A nanobody against the ribosomal silencing factor RsfS

The target is RsfS from Legionellales, possibly a single domain of it: MSEQPLLLKKLVKALDDNQAIDIVTINVTQQTSVTDYMVICSGRSSRHVKAIAELVIEKMKAEGLKALSQNGLETGEWVLVDFGDFVLHVMLADIRSFYNLEGLWQNPSNN

The starting nanobody, numbered sequentially rather than by an antibody scheme, is: EVQLVESGGGVVQPGGSLRLSCVASRISLGNGVVAWYRQTPGNQRDWLATIILDFYKLYADSVKGRFTVSRDNAKNTVYLQMNSLRPEDTALYYCRDNAYNYWGQGTLVTVSS

Modelled complex:
């Protein structure tokens, strides 16, 4: 049994409060020490993706967790926000399915 | 037809360095997800490093601090700089474009004295 960090729970709540779709958290501490959790969610449109990312960055800053960097706000197709111990991906659903970030650590045997 | 080609492998002494390249045809490697893996005979491929959106980088702990993934978008090329090589790094090295789920043919790295 593992407990999620309090700040991760706040991040997920901020995403949910902003109508993020299909929020997934992945503990990556067994694969890498670069970050602890990968958090992936979707927005309904590029405008919604951008809004989720901007509002969540602002909310988490108020909680004491400043984003270290971000990418993709211009287009709103895939926004990556690096919080250090967490990395957040806010994506259009088709972009999310296409890039399949969860497959990074899946075993590719059998093709 | 999409093709990924790895190159830069060879034979090197322990402590040496190599830079591997992954070049794609007909797709852009930029603004996506490109990862490096390696495989020894009889074993599954081990994930090593990933570059996401041209800047965000992840590393397996076994190579963190020794290997660096990078991208040259002008050449549509992703690199794996491997430093402080050890005999256990001997393997066939693959790149993968996660979006298109393509693998290259691999480039062989042999680390021996």
């Amino acid at each position: 049994m593992s407990e999620q960090p309090l700040l991760l729970k706040k991040l997920v709540k901020a995403l949910d409060d902003n109508q993020a779709i299909d929020i997934v958290t992945i503990n990556v501490t067994q694969q890498t020490s670069v970050t602890d959790y990968m958090v992936i969610c979707s927005g309904r449109s590029s405008r919604h993706v951008k809004a989720i990312a901007e509002l969540v960055i602002e909310k988490m800053k108020a909680e004491g967790l400043k984003a270290l960097s971000q990418n993709g706000l211009e287009t709103g197709e895939w926004v990556l926000v690096d919080f250090g111990d967490f990395v957040l991906h806010v994506m259009l659903a088709d972009i999310r399915s296409f890039y399949n970030l969860e497959g990074l650590w899946q075993n590719p045997s059998n093709n | 037809e999409v093709q990924l080609v790895e190159s830069g492998g060879g034979v090197v002494q322990p402590g040496g360095s190599l830079r591997l390249s992954c070049v794609a045809s007909r797709i852009s490697l930029g603004n996506g997800v490109v990862a490096w893996y390696r495989q020894t005979p009889g074993n599954q491929r081990d994930w090593l490093a990933t570059i996401i959106l041209d800047f965000y980088k992840l590393y397996a702990d076994s190579v963190k601090g020794r290997f660096t993934v990078s991208r040259d978008n002008a050449k549509n090329t992703v690199y794996l700089q491997m430093n402080s090589l050890r005999p256990e790094d001997t393997a066939l090295y693959y790149c993968r474009d996660n979006a298109y789920n393509y693998w290259g043919q691999g480039t062989l790295v042999t680390v021996s004295s």

All structures here, and all verdicts on whether a change strengthens, weakens or maintains binding, come from computation rather than measurement.

The first variant carries p.Tyr59Trp in CDR2, and the modelled interaction gets stronger. The binder's Tyr59 hydrogen-bonds through its backbone to target Thr32. Tryptophan keeps that bond and also lies against target Val34 in the same loop, so the gain probably comes from the larger ring covering a hydrophobic side chain. This variant becomes the reference, the design on which further changes are made and against which they are judged.

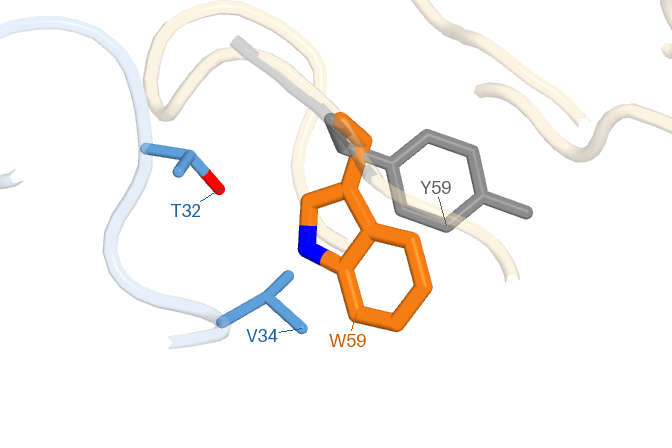
The p.Tyr59Trp change beside target Thr32 and Val34, with the old side chain gray, the new one orange and target residues blue. Here and below, any dashes link polar atoms that lie close in one sampled model; the text counts only contacts that most of the models share.

With p.Asn98His in CDR3, predicted affinity falls sharply. The binder's Asn98 hydrogen-bonds to the backbone of target Tyr99 and Asn100. Histidine gives up those bonds and simply rests against target Asn100 and Leu104, while binder Val33 loses touch with target Leu101. In this setting, packing seems a poor substitute for the polar anchor, and Asn98 stays.

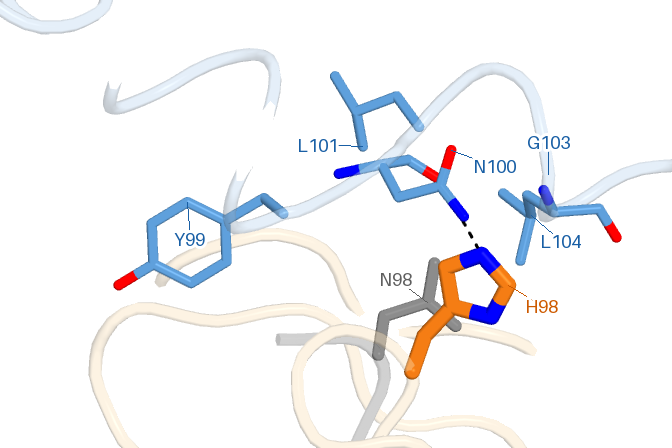
The p.Asn98His change with target Tyr99, Asn100 and Leu104.

Back in CDR2, p.Tyr56Gln is far inferior by the score. The binder's Tyr56 lies across Leu80, Asp82 and Val87 on the target's strands, whereas glutamine reaches only Val87. Binder Leu53 also leaves target Leu80, though Phe55 picks up target Ser69. A flexible amide presumably cannot cover this partly hydrophobic surface as a ring does.

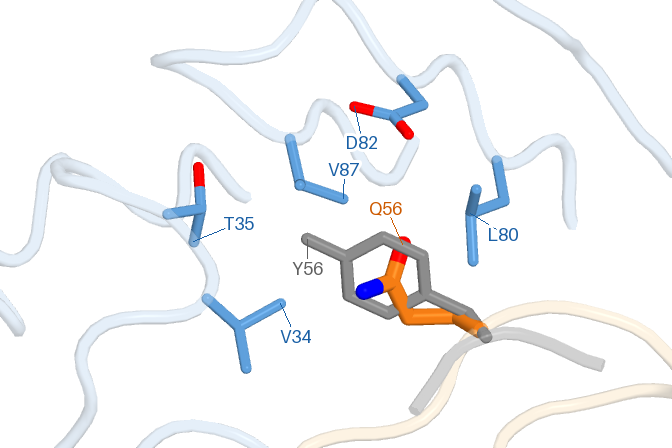
The p.Tyr56Gln change with target Leu80, Asp82 and Val87.

At the same position, p.Tyr56Arg makes the modelled interaction much weaker. Arginine might seem a natural partner for target Asp82, but the model cannot place this variant reliably, so no new contacts can be set against those of tyrosine. The reference is unchanged.

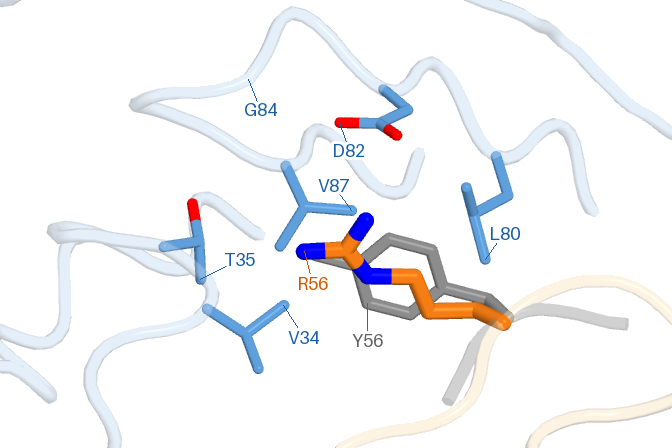
The p.Tyr56Arg variant laid onto the reference pose, near target Leu80, Asp82 and Val87.

Pairing p.Asn98His with p.Tyr100Arg in CDR3 raises predicted affinity. The binder's His98 now hydrogen-bonds to the backbone of target Asn100 and sits against Gly103 and Leu104. Its Arg100 leans on the target's helical Phe98, as tyrosine did, while binder Val33 loses target Tyr99 and Leu101.

Since histidine alone is strongly unfavorable, arginine evidently makes the difference in that background, perhaps by letting the loop settle where histidine can reach the target backbone. Arginine is not tested without histidine, so the gain belongs to the pair. Both changes enter the reference.

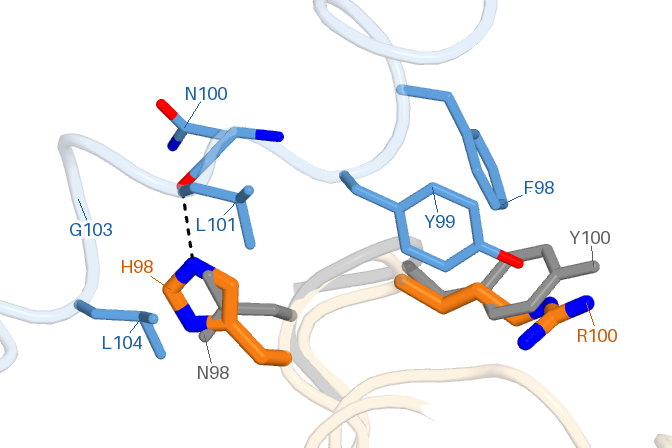
The p.Asn98His and p.Tyr100Arg changes with target Phe98, Asn100, Gly103 and Leu104.

Combining p.Leu53Ile and p.Asp54Thr in CDR2 leaves predicted affinity about level. Isoleucine keeps leucine's hydrophobic contacts with target Trp78 and Leu80 but drops Asn71, and neither aspartate nor threonine at binder position 54 engages the target consistently. The pair appears tolerated but is not carried forward.

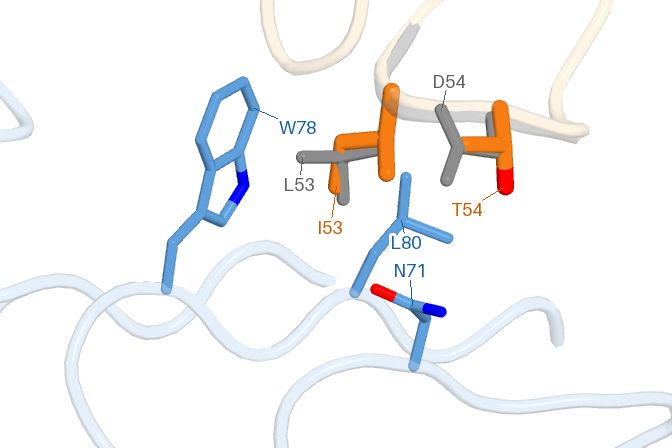
The p.Leu53Ile and p.Asp54Thr changes near target Asn71, Trp78 and Leu80.

For p.Tyr56Lys, the modelled interaction weakens greatly. Lysine forms a salt bridge with target Asp82 and still touches Leu80, but it loses Val87. Binder Phe55 gains target Ser69 and Gln70, while binder Ile52 parts from target Leu80 and binder Lys64 loses its hydrogen bond to target Ser33. The charge pair apparently cannot repay the loss of the ring and the rearrangement around it, so tyrosine stays.

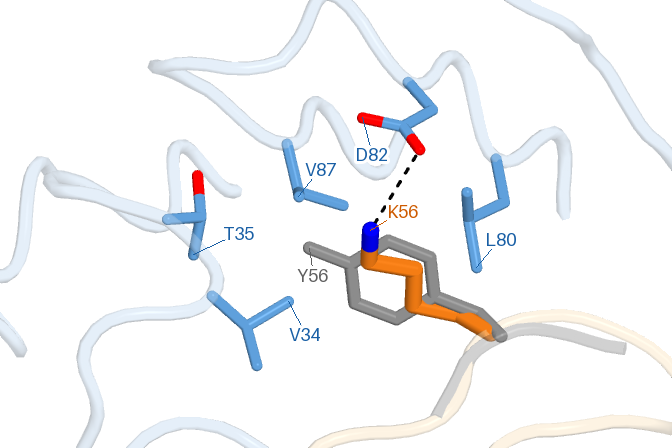
The p.Tyr56Lys change with target Leu80, Asp82 and Val87.

The CDR2 change p.Thr50Val is superior by the score. In the reference, the binder's Thr50 only grazes target Leu104, whereas valine packs properly against it. The two side chains are nearly the same shape, so replacing a hydroxyl with a methyl probably just gives this leucine a more suitable, nonpolar neighbor. Val50 joins the reference.

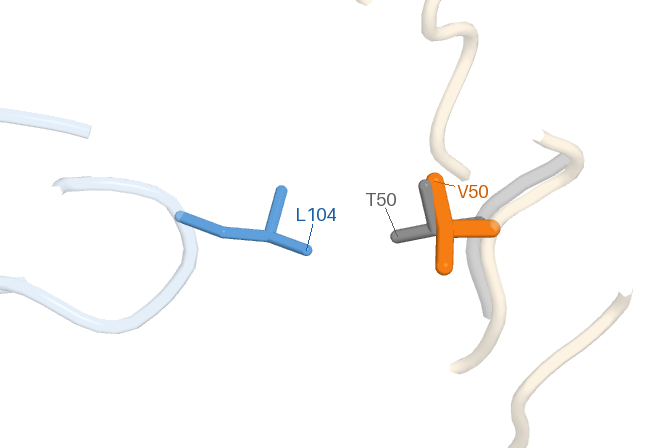
The p.Thr50Val change facing target Leu104.

Predicted affinity falls with p.Leu53Phe. The binder's Leu53 rests on target Trp78 and Leu80, and phenylalanine keeps both while adding Asn71. However, Asn31 in the binder's CDR1 loses its backbone hydrogen bond to target Tyr99. The bulkier ring may shift the neighboring loop, and leucine is retained.

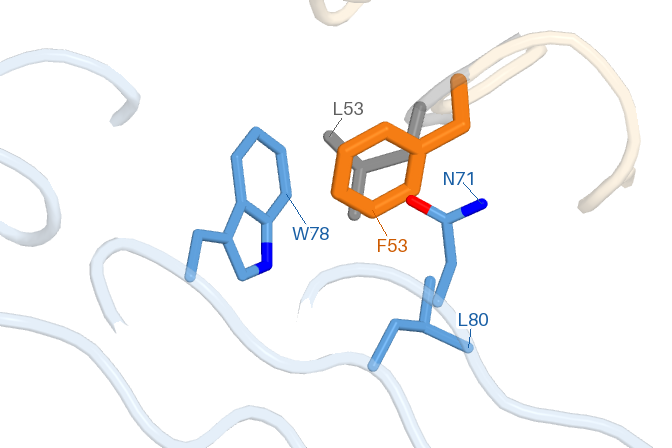
The p.Leu53Phe change with target Asn71, Trp78 and Leu80.

A variant with both p.Tyr56Leu and p.Ala99Tyr is much inferior by the score. Leucine holds only target Val87, giving up Leu80 and Asp82, while the new CDR3 tyrosine meets target Phe98 and Tyr99 just as alanine did. Binder Phe55 gains target Ser69, Gln70 and Asp82, but binder Ile52 loses target Leu80 and binder Arg100 loses target Phe98. Either change could be responsible, although the reduced coverage at position 56 resembles that seen with glutamine. Neither is kept.

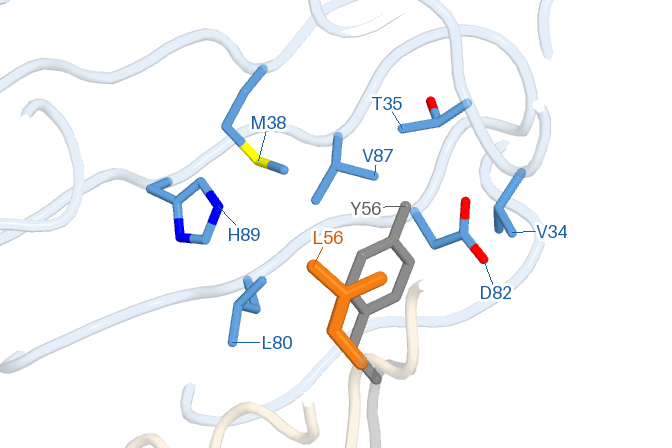
The p.Tyr56Leu change with target Leu80, Asp82 and Val87.

Introducing p.Arg100Ser lowers predicted affinity steeply. The binder's Arg100 lies against target Phe98, and serine makes no lasting contact. Binder Val33 regains target Tyr99 and Leu101, and framework Tyr37 bonds to the backbone of target Leu104, but the Ile52 contact with target Leu80 and the Lys64 bond to target Ser33 disappear. Arginine stays. Reach probably matters here, although it cannot be the whole story, because tyrosine is also large and fares poorly alongside His98.

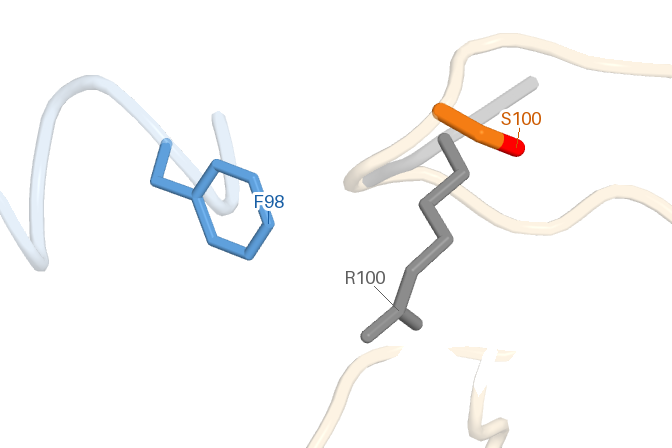
The p.Arg100Ser change beside target Phe98.

When p.Arg96Thr and p.Ala99Phe are made together in CDR3, the modelled interaction becomes far weaker. Binder position 96 has no stable contact with either side chain. The binder's Ala99 sits against target Phe98 and Tyr99, but phenylalanine turns up beside target Asn71, Gly72, Trp78 and Leu80, because the nanobody docks differently. The ring may not fit the original site, or Arg96 may support the loop from within. The variant cannot separate these possibilities and is set aside.

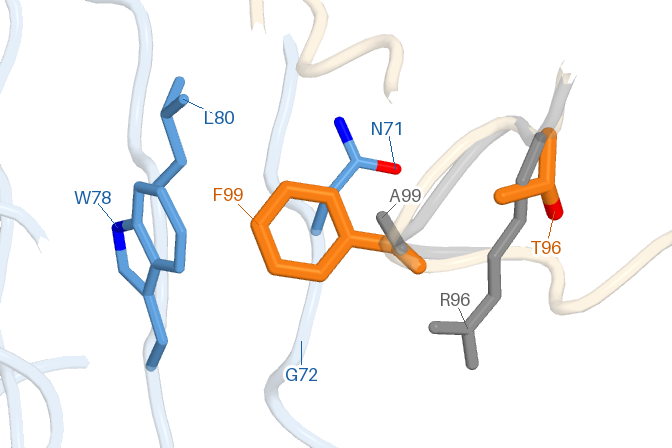
The p.Arg96Thr and p.Ala99Phe changes with target Asn71, Gly72, Trp78 and Leu80, the old binder laid onto the new pose.

With p.Tyr56Trp, predicted affinity falls, though less than with glutamine, arginine or lysine. Tryptophan preserves the contacts with target Leu80 and Val87 and exchanges Asp82 for Thr35. An aromatic face thus seems to supply much of what this site needs, but tyrosine's size or hydroxyl apparently suits it better, and the reference stands.

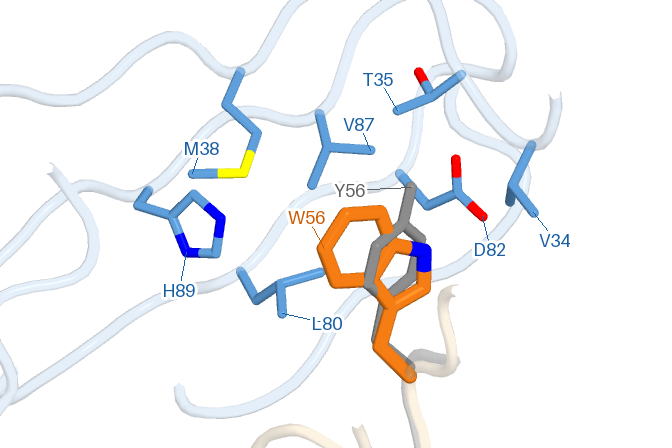
The p.Tyr56Trp change with target Thr35, Leu80, Asp82 and Val87.

Removing that side chain through p.Tyr56Gly weakens the modelled interaction severely. Glycine scarcely reaches target Leu80 and leaves Asp82 and Val87 behind. Binder Ile52 again loses target Leu80, while Phe55 gains target Gln70. This suggests that Tyr56, which is retained, both covers the target's strands and helps to position its CDR2 neighbors.

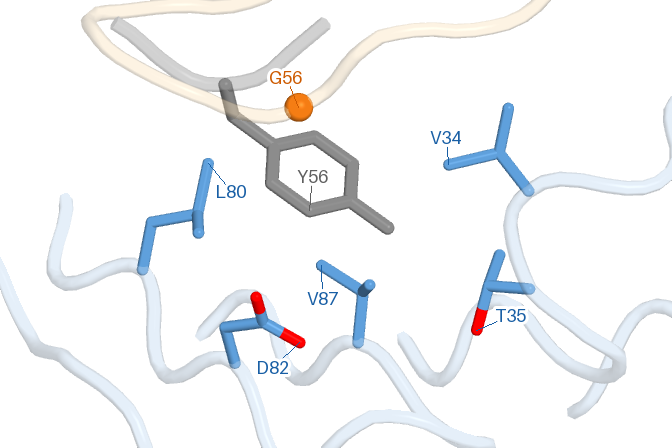
The p.Tyr56Gly change with target Leu80, Asp82 and Val87.

The CDR2 change p.Leu58Met is essentially neutral by the score. Methionine contacts target Val34 and Trp105 just as leucine does, so this hydrophobic site seems to accept either shape. Leucine remains in the reference.

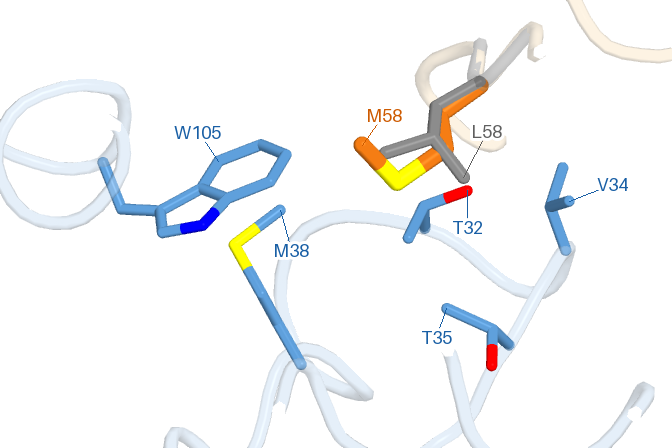
The p.Leu58Met change with target Val34 and Trp105.

Together, p.Phe55Ala and p.Arg96Asp bring a large fall in predicted affinity. The binder's Phe55 packs against target Asn71 and Leu80, whereas alanine has no persistent contact, and binder Lys64 loses its bond to target Ser33. Position 96 still stays clear of the target. Losing the ring is a plausible cause, but the charge reversal could also disturb CDR3, so neither can be blamed alone. The pair is not adopted.

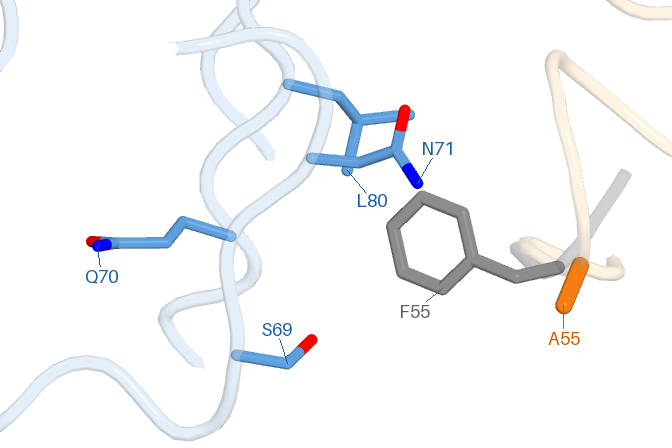
The p.Phe55Ala change with target Asn71 and Leu80.

The best design overall carries p.Thr50Val, p.Tyr59Trp, p.Asn98His and p.Tyr100Arg. It is far superior to the start by the score, and its interface is predicted with confidence.

Its sequence is: EVQLVESGGGVVQPGGSLRLSCVASRISLGNGVVAWYRQTPGNQRDWLAVIILDFYKLWADSVKGRFTVSRDNAKNTVYLQMNSLRPEDTALYYCRDHARNYWGQGTLVTVSS

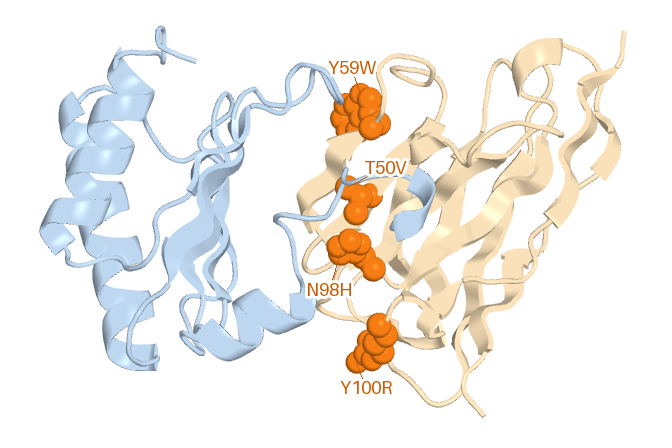
The whole final complex, with the target pale blue, the binder pale orange and the side chains that differ from the start as orange spheres.

Against RsfS, the predictions favor a largely hydrophobic CDR2 spread over the target's strands. Tyrosine at binder position 56, covering target Leu80, Asp82 and Val87, is the clearest preference. Beside it, binder Ile52 and an aliphatic residue at 53 meet target Trp78 and Leu80, and Phe55 meets target Asn71 and Leu80. On the target's loops, the models prefer valine at binder position 50 against Leu104, leucine or methionine at 58 against Val34 and Trp105, and tryptophan at 59 against Val34. The framework's Trp47 packing and the Asp61 and Lys64 bonds to target Ser33 persist but are untested.

In CDR3, the predictions favor histidine at 98 together with arginine at 100, which engage the target's Asn100 backbone and Phe98 respectively. They argue against His98 paired with tyrosine or serine at 100, phenylalanine at 53, and any tested replacement of Tyr56, even one that forms a salt bridge. Enlarging binder Ala99, shrinking Phe55 and replacing Arg96 also call for caution, though each is seen only alongside another change.